# Substitutions in a minibinder against an Amycolatopsis ATP-binding protein

Target, an ATP-binding protein from Amycolatopsis: MTSAHDETPLLRVLVGPPGSGKTTLCQAQLTAGRWGVRVSLDDARARFGVDAHDQSATTRALAWAFHHVDQLLARGFEVTIDATSTTARERSNWLAIAAAHQTPVVAVIVRTPPAVAHERNAARERPVPADVVDGMAARVAALTVADLLGEGFAHVTEHTTAAPEEASS

Starting minibinder: MSEDENLTKEEFKELLRELSGGEFSPFSDALWSLYQQLRDEGMTVEQAIEQIRIVLEVMRELVEEERR

Here is the predicted structure of the unmutated complex.
Amino acid sequence: MTSAHDETPLLRVLVGPPGSGKTTLCQAQLTAGRWGVRVSLDDARARFGVDAHDQSATTRALAWAFHHVDQLLARGFEVTIDATSTTARERSNWLAIAAAHQTPVVAVIVRTPPAVAHERNAARERPVPADVVDGMAARVAALTVADLLGEGFAHVTEHTTAAPEEASS
Amino acid sequence: MSEDENLTKEEFKELLRELSGGEFSPFSDALWSLYQQLRDEGMTVEQAIEQIRIVLEVMRELVEEERR
Repeated sequence: MTSAHDETPLLRVLVGPPGSGKTTLCQAQLTAGRWGVRVSLDDARARFGVDAHDQSATTRALAWAFHHVDQLLARGFEVTIDATSTTARERSNWLAIAAAHQTPVVAVIVRTPPAVAHERNAARERPVPADVVDGMAARVAALTVADLLGEGFAHVTEHTTAAPEEASS
Repeated sequence: MSEDENLTKEEFKELLRELSGGEFSPFSDALWSLYQQLRDEGMTVEQAIEQIRIVLEVMRELVEEERR
């Protein structure tokens, strides 16, 4: 019975390396009318980023995302952050913004076989270097639900991305 | 002079108030977290603070655009 949490907005943070399928998952949920408004750091970078090696462009993208997430939460929208968020510091940014609105934050760990993540990343318009993907993937592989609950996430789920090439064995 | 002693959270928030005039104080914890992230990535204190200044500039511009 319960009651309770009828339409309480929340902030959702996806966690996974490039190529893990976070954007596909998020868009599928939005098409189904779930997960609120997507805020994507890749889209934010495209807004500022003629020079991808310029840290100023990445920082401007973060400023844009911080501002828009803040505005959406203030207006009562549920928000889903589509970014890798593989380090605790990156996740702490979002936890802090949500705390200013007394908004609970949930995490979705997107688990993908490393070979699939690398293959998908290599096919992107702007691939992340493979060693960077390795580092992010290793951090996510070591990350547990208990770790994220200890960081202050109110709820944590795991999503496993299907591996389409396995169907050919 | 390459040693750059990390700011405490209290020191960072005081500097943030100077940089922003108190504007954006609800973001102070998020900006502290970003500062620490930039330091973990190898930036000096001065470099990390310059990035924080850029964040504040962009946020001011966005607030101004939305009032049009």

All structures, and all judgments of whether binding rose, fell or held, were computed rather than measured.

## 1. p.Gln37Ala/p.Val63Tyr

Should p.Gln37Ala/p.Val63Tyr be made, the prediction ran, recognition of the target would deteriorate sharply. In the starting design, Gln37 lay against target Arg89 and hydrogen-bonded to target Asn93, while Val63 grazed target His67. Alanine cannot form that side-chain bond, but the mutant could not be placed reliably, and neither substitution could be singled out.

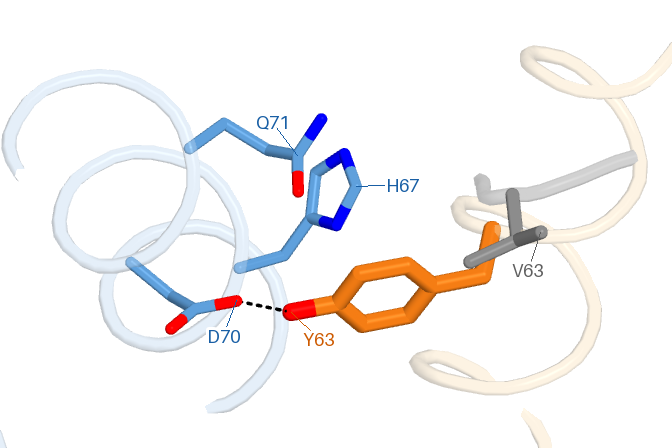
Binder p.Val63Tyr near target His67, Asp70 and Gln71, with the old side chain gray, the new one orange and target residues blue. Only one of the repeated predictions is pictured each time, with dashes for its possible hydrogen bonds; some don't hold up in repeat predictions, and the text doesn't count them.

## 2. p.Ala30Glu

When p.Ala30Glu was evaluated, the computed call was strongly unfavorable. Binder Ala30, in helix 2, had rested on target Ile97. No dependable complex emerged with glutamate, perhaps because a larger, charged side chain suited this hydrophobic spot poorly.

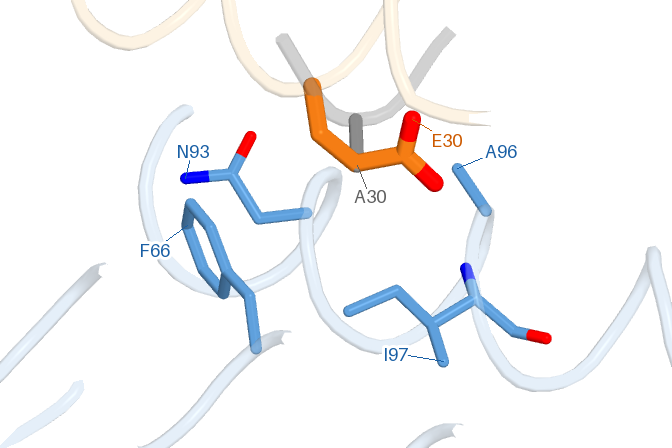
Binder p.Ala30Glu beside target Phe66, Asn93 and Ile97.

## 3. p.Leu34Ala

The p.Leu34Ala mutant was predicted to perform far worse than the incumbent, still the starting design. Binder Leu34 had hydrogen-bonded to target Asn93 through its backbone, which alanine also has, so that contact did not explain the result. The mutant's binding mode was uncertain; lost hydrophobic bulk may have mattered.

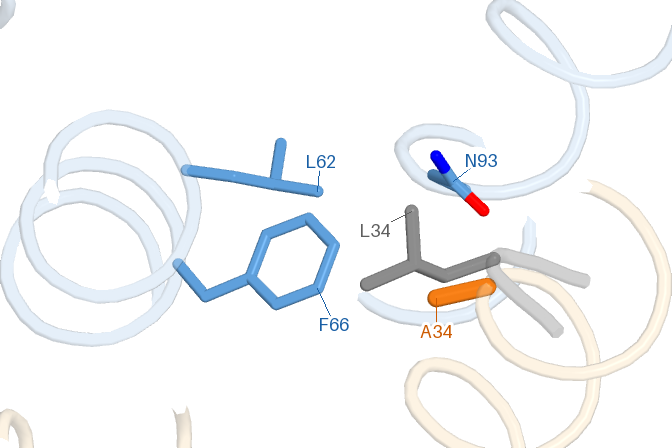
Binder p.Leu34Ala near target Leu62, Phe66 and Asn93.

## 4. p.Ser33Trp/p.Gln37Glu

With p.Ser33Trp/p.Gln37Glu, the binder was expected to hold the target much less firmly. Its Ser33 had nestled against target Ser92 and Asn93, hydrogen-bonding to Asn93 and the Arg89 backbone. Tryptophan could have crowded this site, but glutamate also added a charge, and no trustworthy model separated their effects.

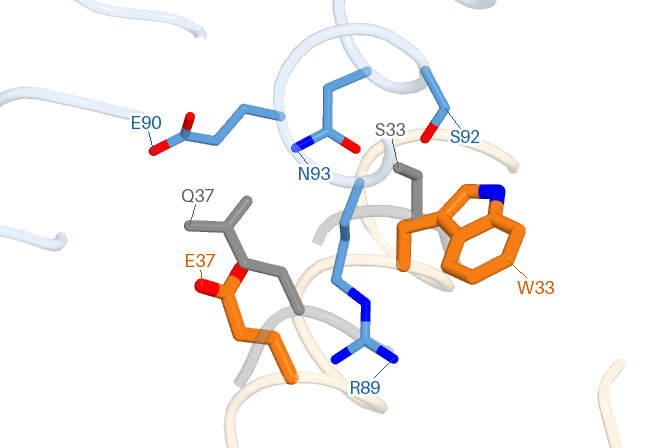
Binder p.Ser33Trp/p.Gln37Glu with target Arg89, Glu90, Ser92 and Asn93.

## 5. p.Phe27Leu

For p.Phe27Leu, predicted affinity improved greatly, and this mutant became the incumbent. Binder Phe27 had touched target Phe66, Asp70 and Ile97; leucine kept the last two. Binder Leu34 now reached target Phe66 and binder Met59 met target His67, although Ser33 lost its bond to the target's Arg89 backbone. The smaller hydrophobic side chain plausibly let both helices settle more snugly.

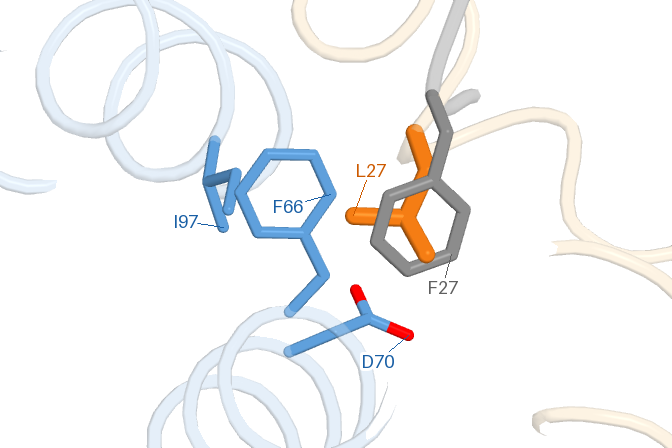
Binder p.Phe27Leu among target Phe66, Asp70 and Ile97.

## 6. p.Leu34Gln/p.Val63Ile

The prediction marked p.Leu34Gln/p.Val63Ile as probably a worse binder. Gln34 traded leucine's contact with target Phe66 for one with Leu62 and a hydrogen bond to Asn93, while binder Gln37 lost its own bond to Asn93. Binder Ile63 pressed more closely on target His67. Uncovering the aromatic ring may have outweighed these gains, though the substitutions were not separated.

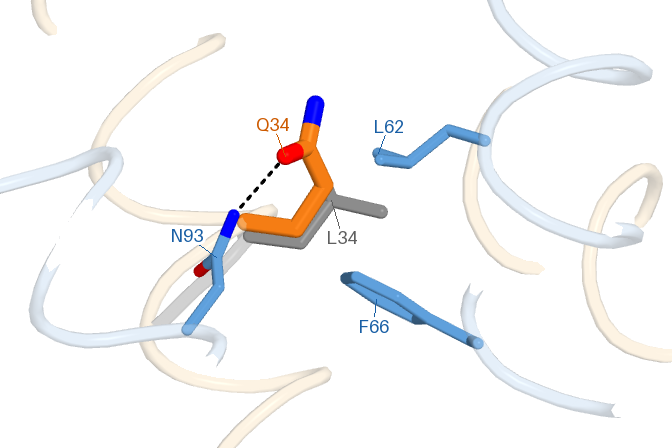
Binder p.Leu34Gln with target Leu62, Phe66 and Asn93.

## 7. p.Gln37Glu/p.Gln51Thr

With p.Gln37Glu/p.Gln51Thr, recognition was forecast to deteriorate severely. Binder Glu37 touched target Arg89 but lost the Asn93 hydrogen bond and sat near the like-charged Glu90. In helix 3, the shorter Thr51 scarcely reached target Thr59, to which glutamine had hydrogen-bonded. Binder Leu34 and Met43 also left target Phe66 and Gln55, respectively. Repulsion and lost reach could both have contributed.

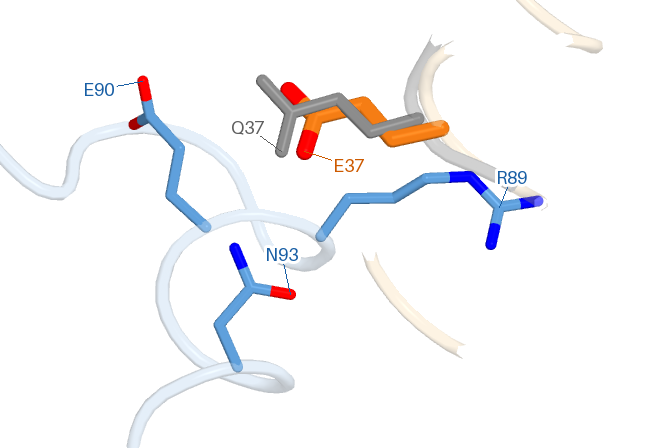
Binder p.Gln37Glu near target Arg89, Glu90 and Asn93.

## 8. p.Pro26Val/p.Val55Ile

The computed call on p.Pro26Val/p.Val55Ile was neutral, and the incumbent stayed. Like proline, binder Val26 only brushed target Asp70, Ala100 and His101. Binder Ile55 kept valine's contact with target Ala63 and added Thr59, without evident benefit.

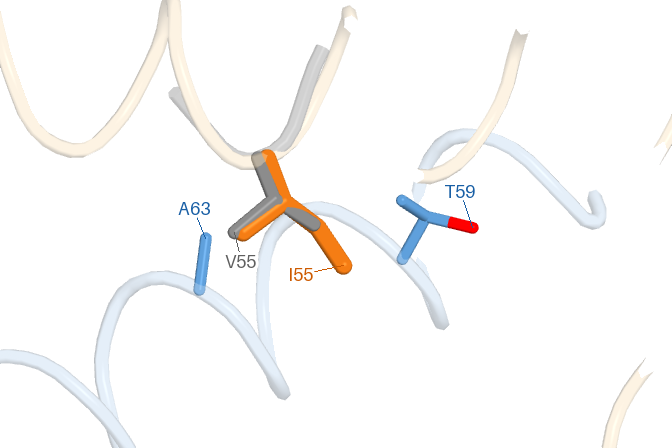
Binder p.Val55Ile against target Thr59 and Ala63.

## 9. p.Leu38Tyr/p.Val55Ala

The p.Leu38Tyr/p.Val55Ala mutant was predicted to outperform the incumbent, and replaced it. Binder Leu38 had skimmed target Gln55, whereas tyrosine hydrogen-bonded to target Thr59. Binder Ala55 gave up valine's packing on target Ala63, touching it and Thr59 only lightly. The new bond, the reduced bulk or both might have helped.

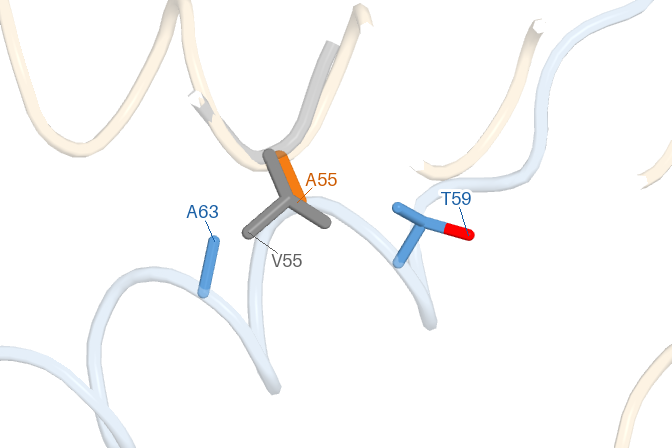
Binder p.Val55Ala facing target Thr59 and Ala63.

## 10. p.Tyr38Met/p.Gln51Glu

With p.Tyr38Met/p.Gln51Glu, the modelled binder held the target less firmly. Its Met38 lay against target Thr59 without tyrosine's hydrogen bond. Its Glu51 kept the bond to Thr59 and added one to target Ser56, while Ala30 and Ser33 gained contacts with target Asn93 and the Arg89 backbone, respectively. These gains left the decline unexplained, though charging a packed position can carry a desolvation cost.

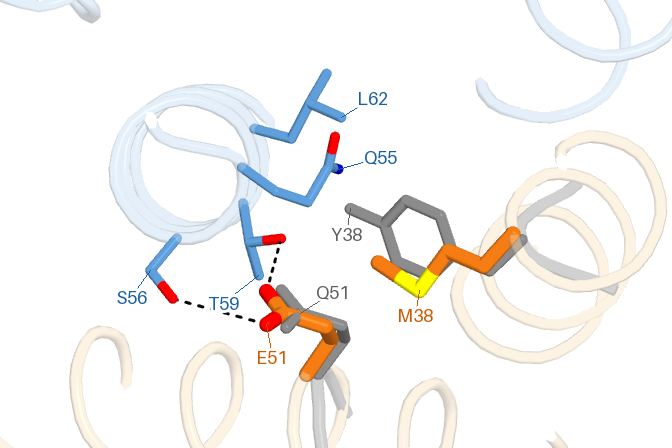
Binder p.Tyr38Met/p.Gln51Glu around target Gln55, Ser56 and Thr59.

## 11. p.Ala30Met/p.Tyr38His

For p.Ala30Met/p.Tyr38His, predicted affinity declined steeply. Binder Met30 kept alanine's contacts with target Phe66 and Ile97 and added Asn93, but binder Leu27, Leu31 and Leu34 all lost Phe66. Binder His38 hardly touched target Thr59. Methionine may have propped helix 2 away from the target, consistent with the glutamate result at position 30, although histidine's share was unknown.

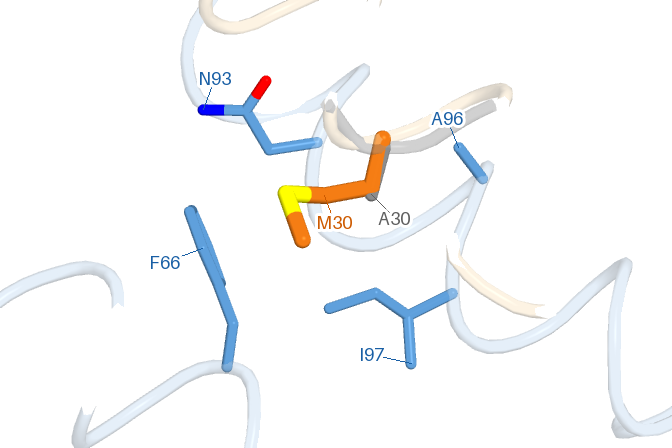
Binder p.Ala30Met among target Phe66, Asn93 and Ile97.

## 12. p.Pro26Ser/p.Met59Leu

The prediction marked p.Pro26Ser/p.Met59Leu as probably a better binder, and it became the incumbent. Binder Ser26 hydrogen-bonded to target Asp70, which proline had merely grazed. Binder Leu59 covered target Ala63 and His67, where methionine in the preceding incumbent had covered only Ala63. A hydroxyl suits a carboxylate and leucine packs compactly, so either could have supplied the gain.

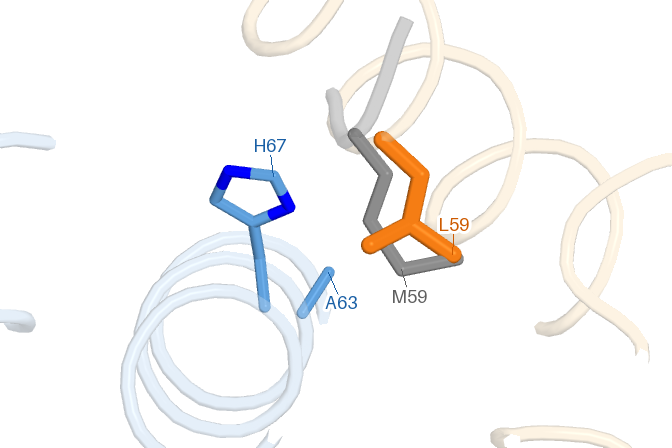
Binder p.Met59Leu against target Ala63 and His67.

## 13. p.Gln51Asn/p.Leu59Phe

With p.Gln51Asn/p.Leu59Phe, recognition was expected to continue essentially unaltered, so the incumbent stayed. Binder Asn51 lost contact with target Gln55 but preserved the amide's hydrogen bond to Thr59. Binder Phe59 added target Phe66 to leucine's contacts as binder Leu31 lost it, possibly an even exchange.

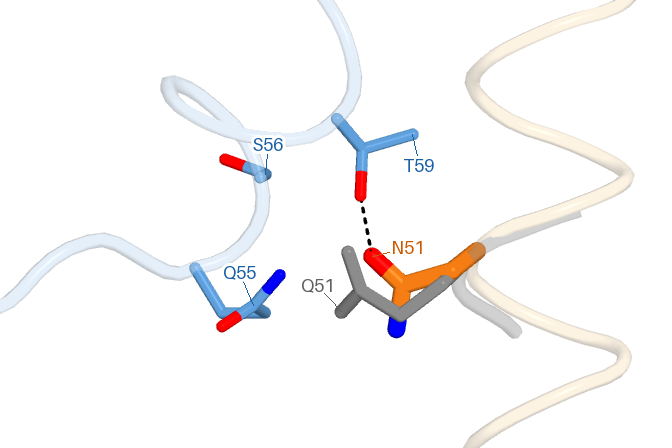
Binder p.Gln51Asn near target Gln55, Ser56 and Thr59.

## 14. p.Tyr38Thr/p.Ala55Gln

The computed call on p.Tyr38Thr/p.Ala55Gln was strongly unfavorable. Binder Thr38 made no lasting target contact, while Gln55 in the binder pressed on target Thr59 and Ala63. Binder Leu34 and Leu62 lost target Phe66 and His68, respectively. Isoleucine had been tolerated at position 55, so glutamine's length or polarity was a likelier problem than bulk alone, but threonine could also have been responsible.

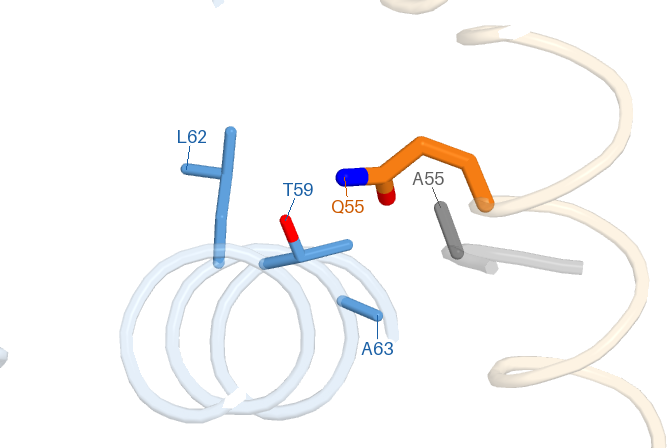
Binder p.Ala55Gln near target Thr59, Leu62 and Ala63.

## 15. p.Tyr38Asn

The p.Tyr38Asn mutant was predicted to perform on par with the incumbent, which was retained. Binder Asn38 lost the hydrogen bond to target Thr59 and only skimmed target Gln55, while binder Gln36 gained a bond to target Arg89. Tyrosine's bond thus seemed dispensable or replaceable, which cautioned against blaming its loss alone in mutants 10, 11 and 14.

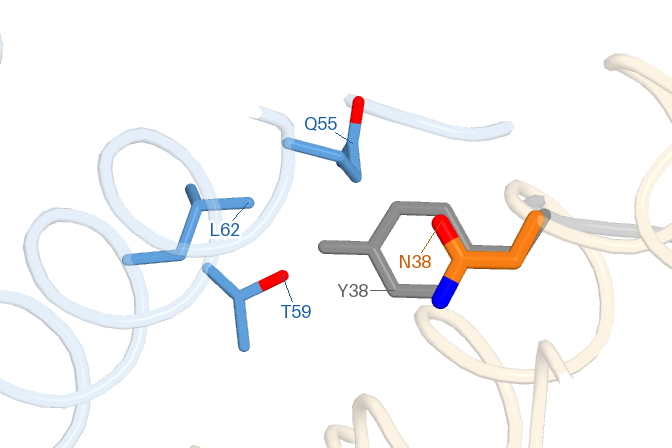
Binder p.Tyr38Asn near target Gln55, Thr59 and Leu62.

## 16. p.Met43Leu/p.Glu66Asp

With p.Met43Leu/p.Glu66Asp, the modelled binder held the target about as firmly, and neither substitution was kept. In its loop, Leu43 lost methionine's contact with target Gln55. Its Asp66, though shorter than glutamate, still hydrogen-bonded to target His67. The loop contact appeared to contribute little.

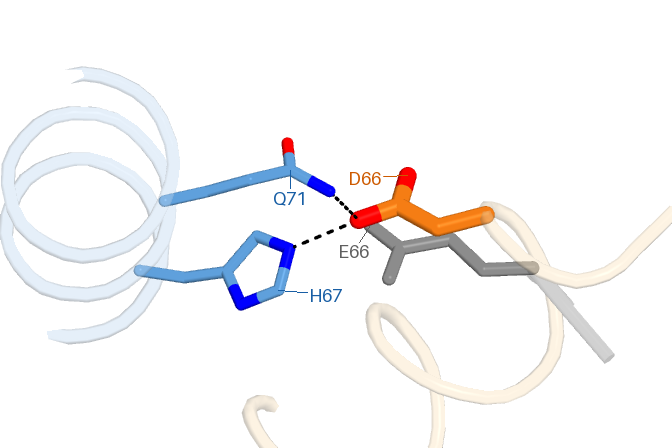
Binder p.Glu66Asp beside target His67 and Gln71.

## 17. p.Leu34Tyr

For p.Leu34Tyr, predicted affinity declined. Binder Tyr34 lay against target Thr59 and Leu62 instead of Phe66. Together with the alanine and glutamine mutants, this suggested that the position needed leucine's particular size and hydrophobicity.

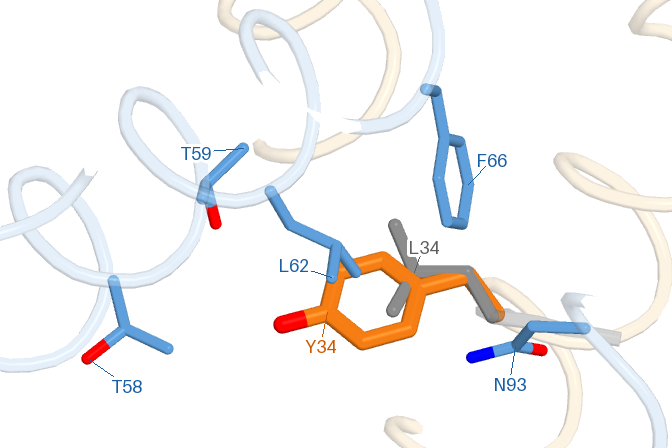
Binder p.Leu34Tyr among target Thr59, Leu62 and Phe66.

## What the predictions favored

The best design was mutant 12, which carried p.Pro26Ser/p.Phe27Leu/p.Leu38Tyr/p.Val55Ala/p.Met59Leu. It had a confidently modelled interface and was predicted to bind far better than the start.

Final minibinder: MSEDENLTKEEFKELLRELSGGEFSSLSDALWSLYQQYRDEGMTVEQAIEQIRIALEVLRELVEEERR

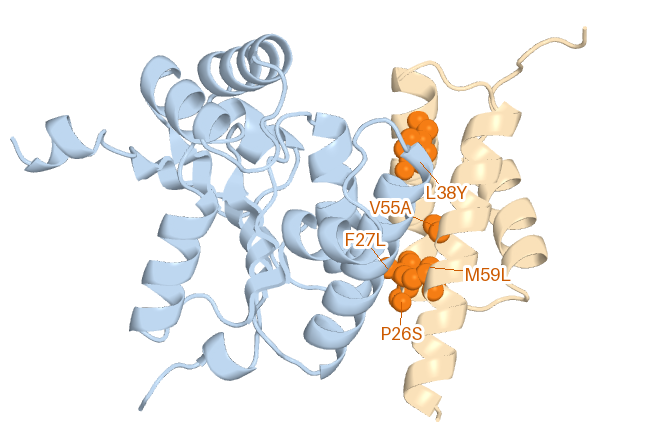
The final complex, with the target pale blue, the binder pale orange and side chains that differed from the start as orange spheres.

The predictions favored modestly sized hydrophobic side chains around target Phe66 and Ile97: leucine at binder positions 27, 31 and 34, and alanine at 30. In helix 3, binder Ile54, Val58, Leu59 and Leu62 covered the target helix from Ser56 to His68, with alanine favored at 55 in combination with Tyr38.

Polar contacts bordered this core. Binder Ser26 bonded to target Asp70, Ser33 to target Ser92 and Asn93, and Asp40 formed a salt bridge with target Arg89. The predictions also favored neutral glutamine at binder position 37, an amide at 51 reaching target Thr59, and either acid at 66 for target His67, though this evidence came from paired substitutions. Position 38 accepted tyrosine or asparagine.

They disfavored enlarging or charging binder Ala30 and replacing Leu34. Less certainly, they argued against bulk at 33, an acid at 37 near target Glu90, and glutamine at 55. Added contacts were no guarantee of better predicted binding, especially when the binder's leucines left target Phe66.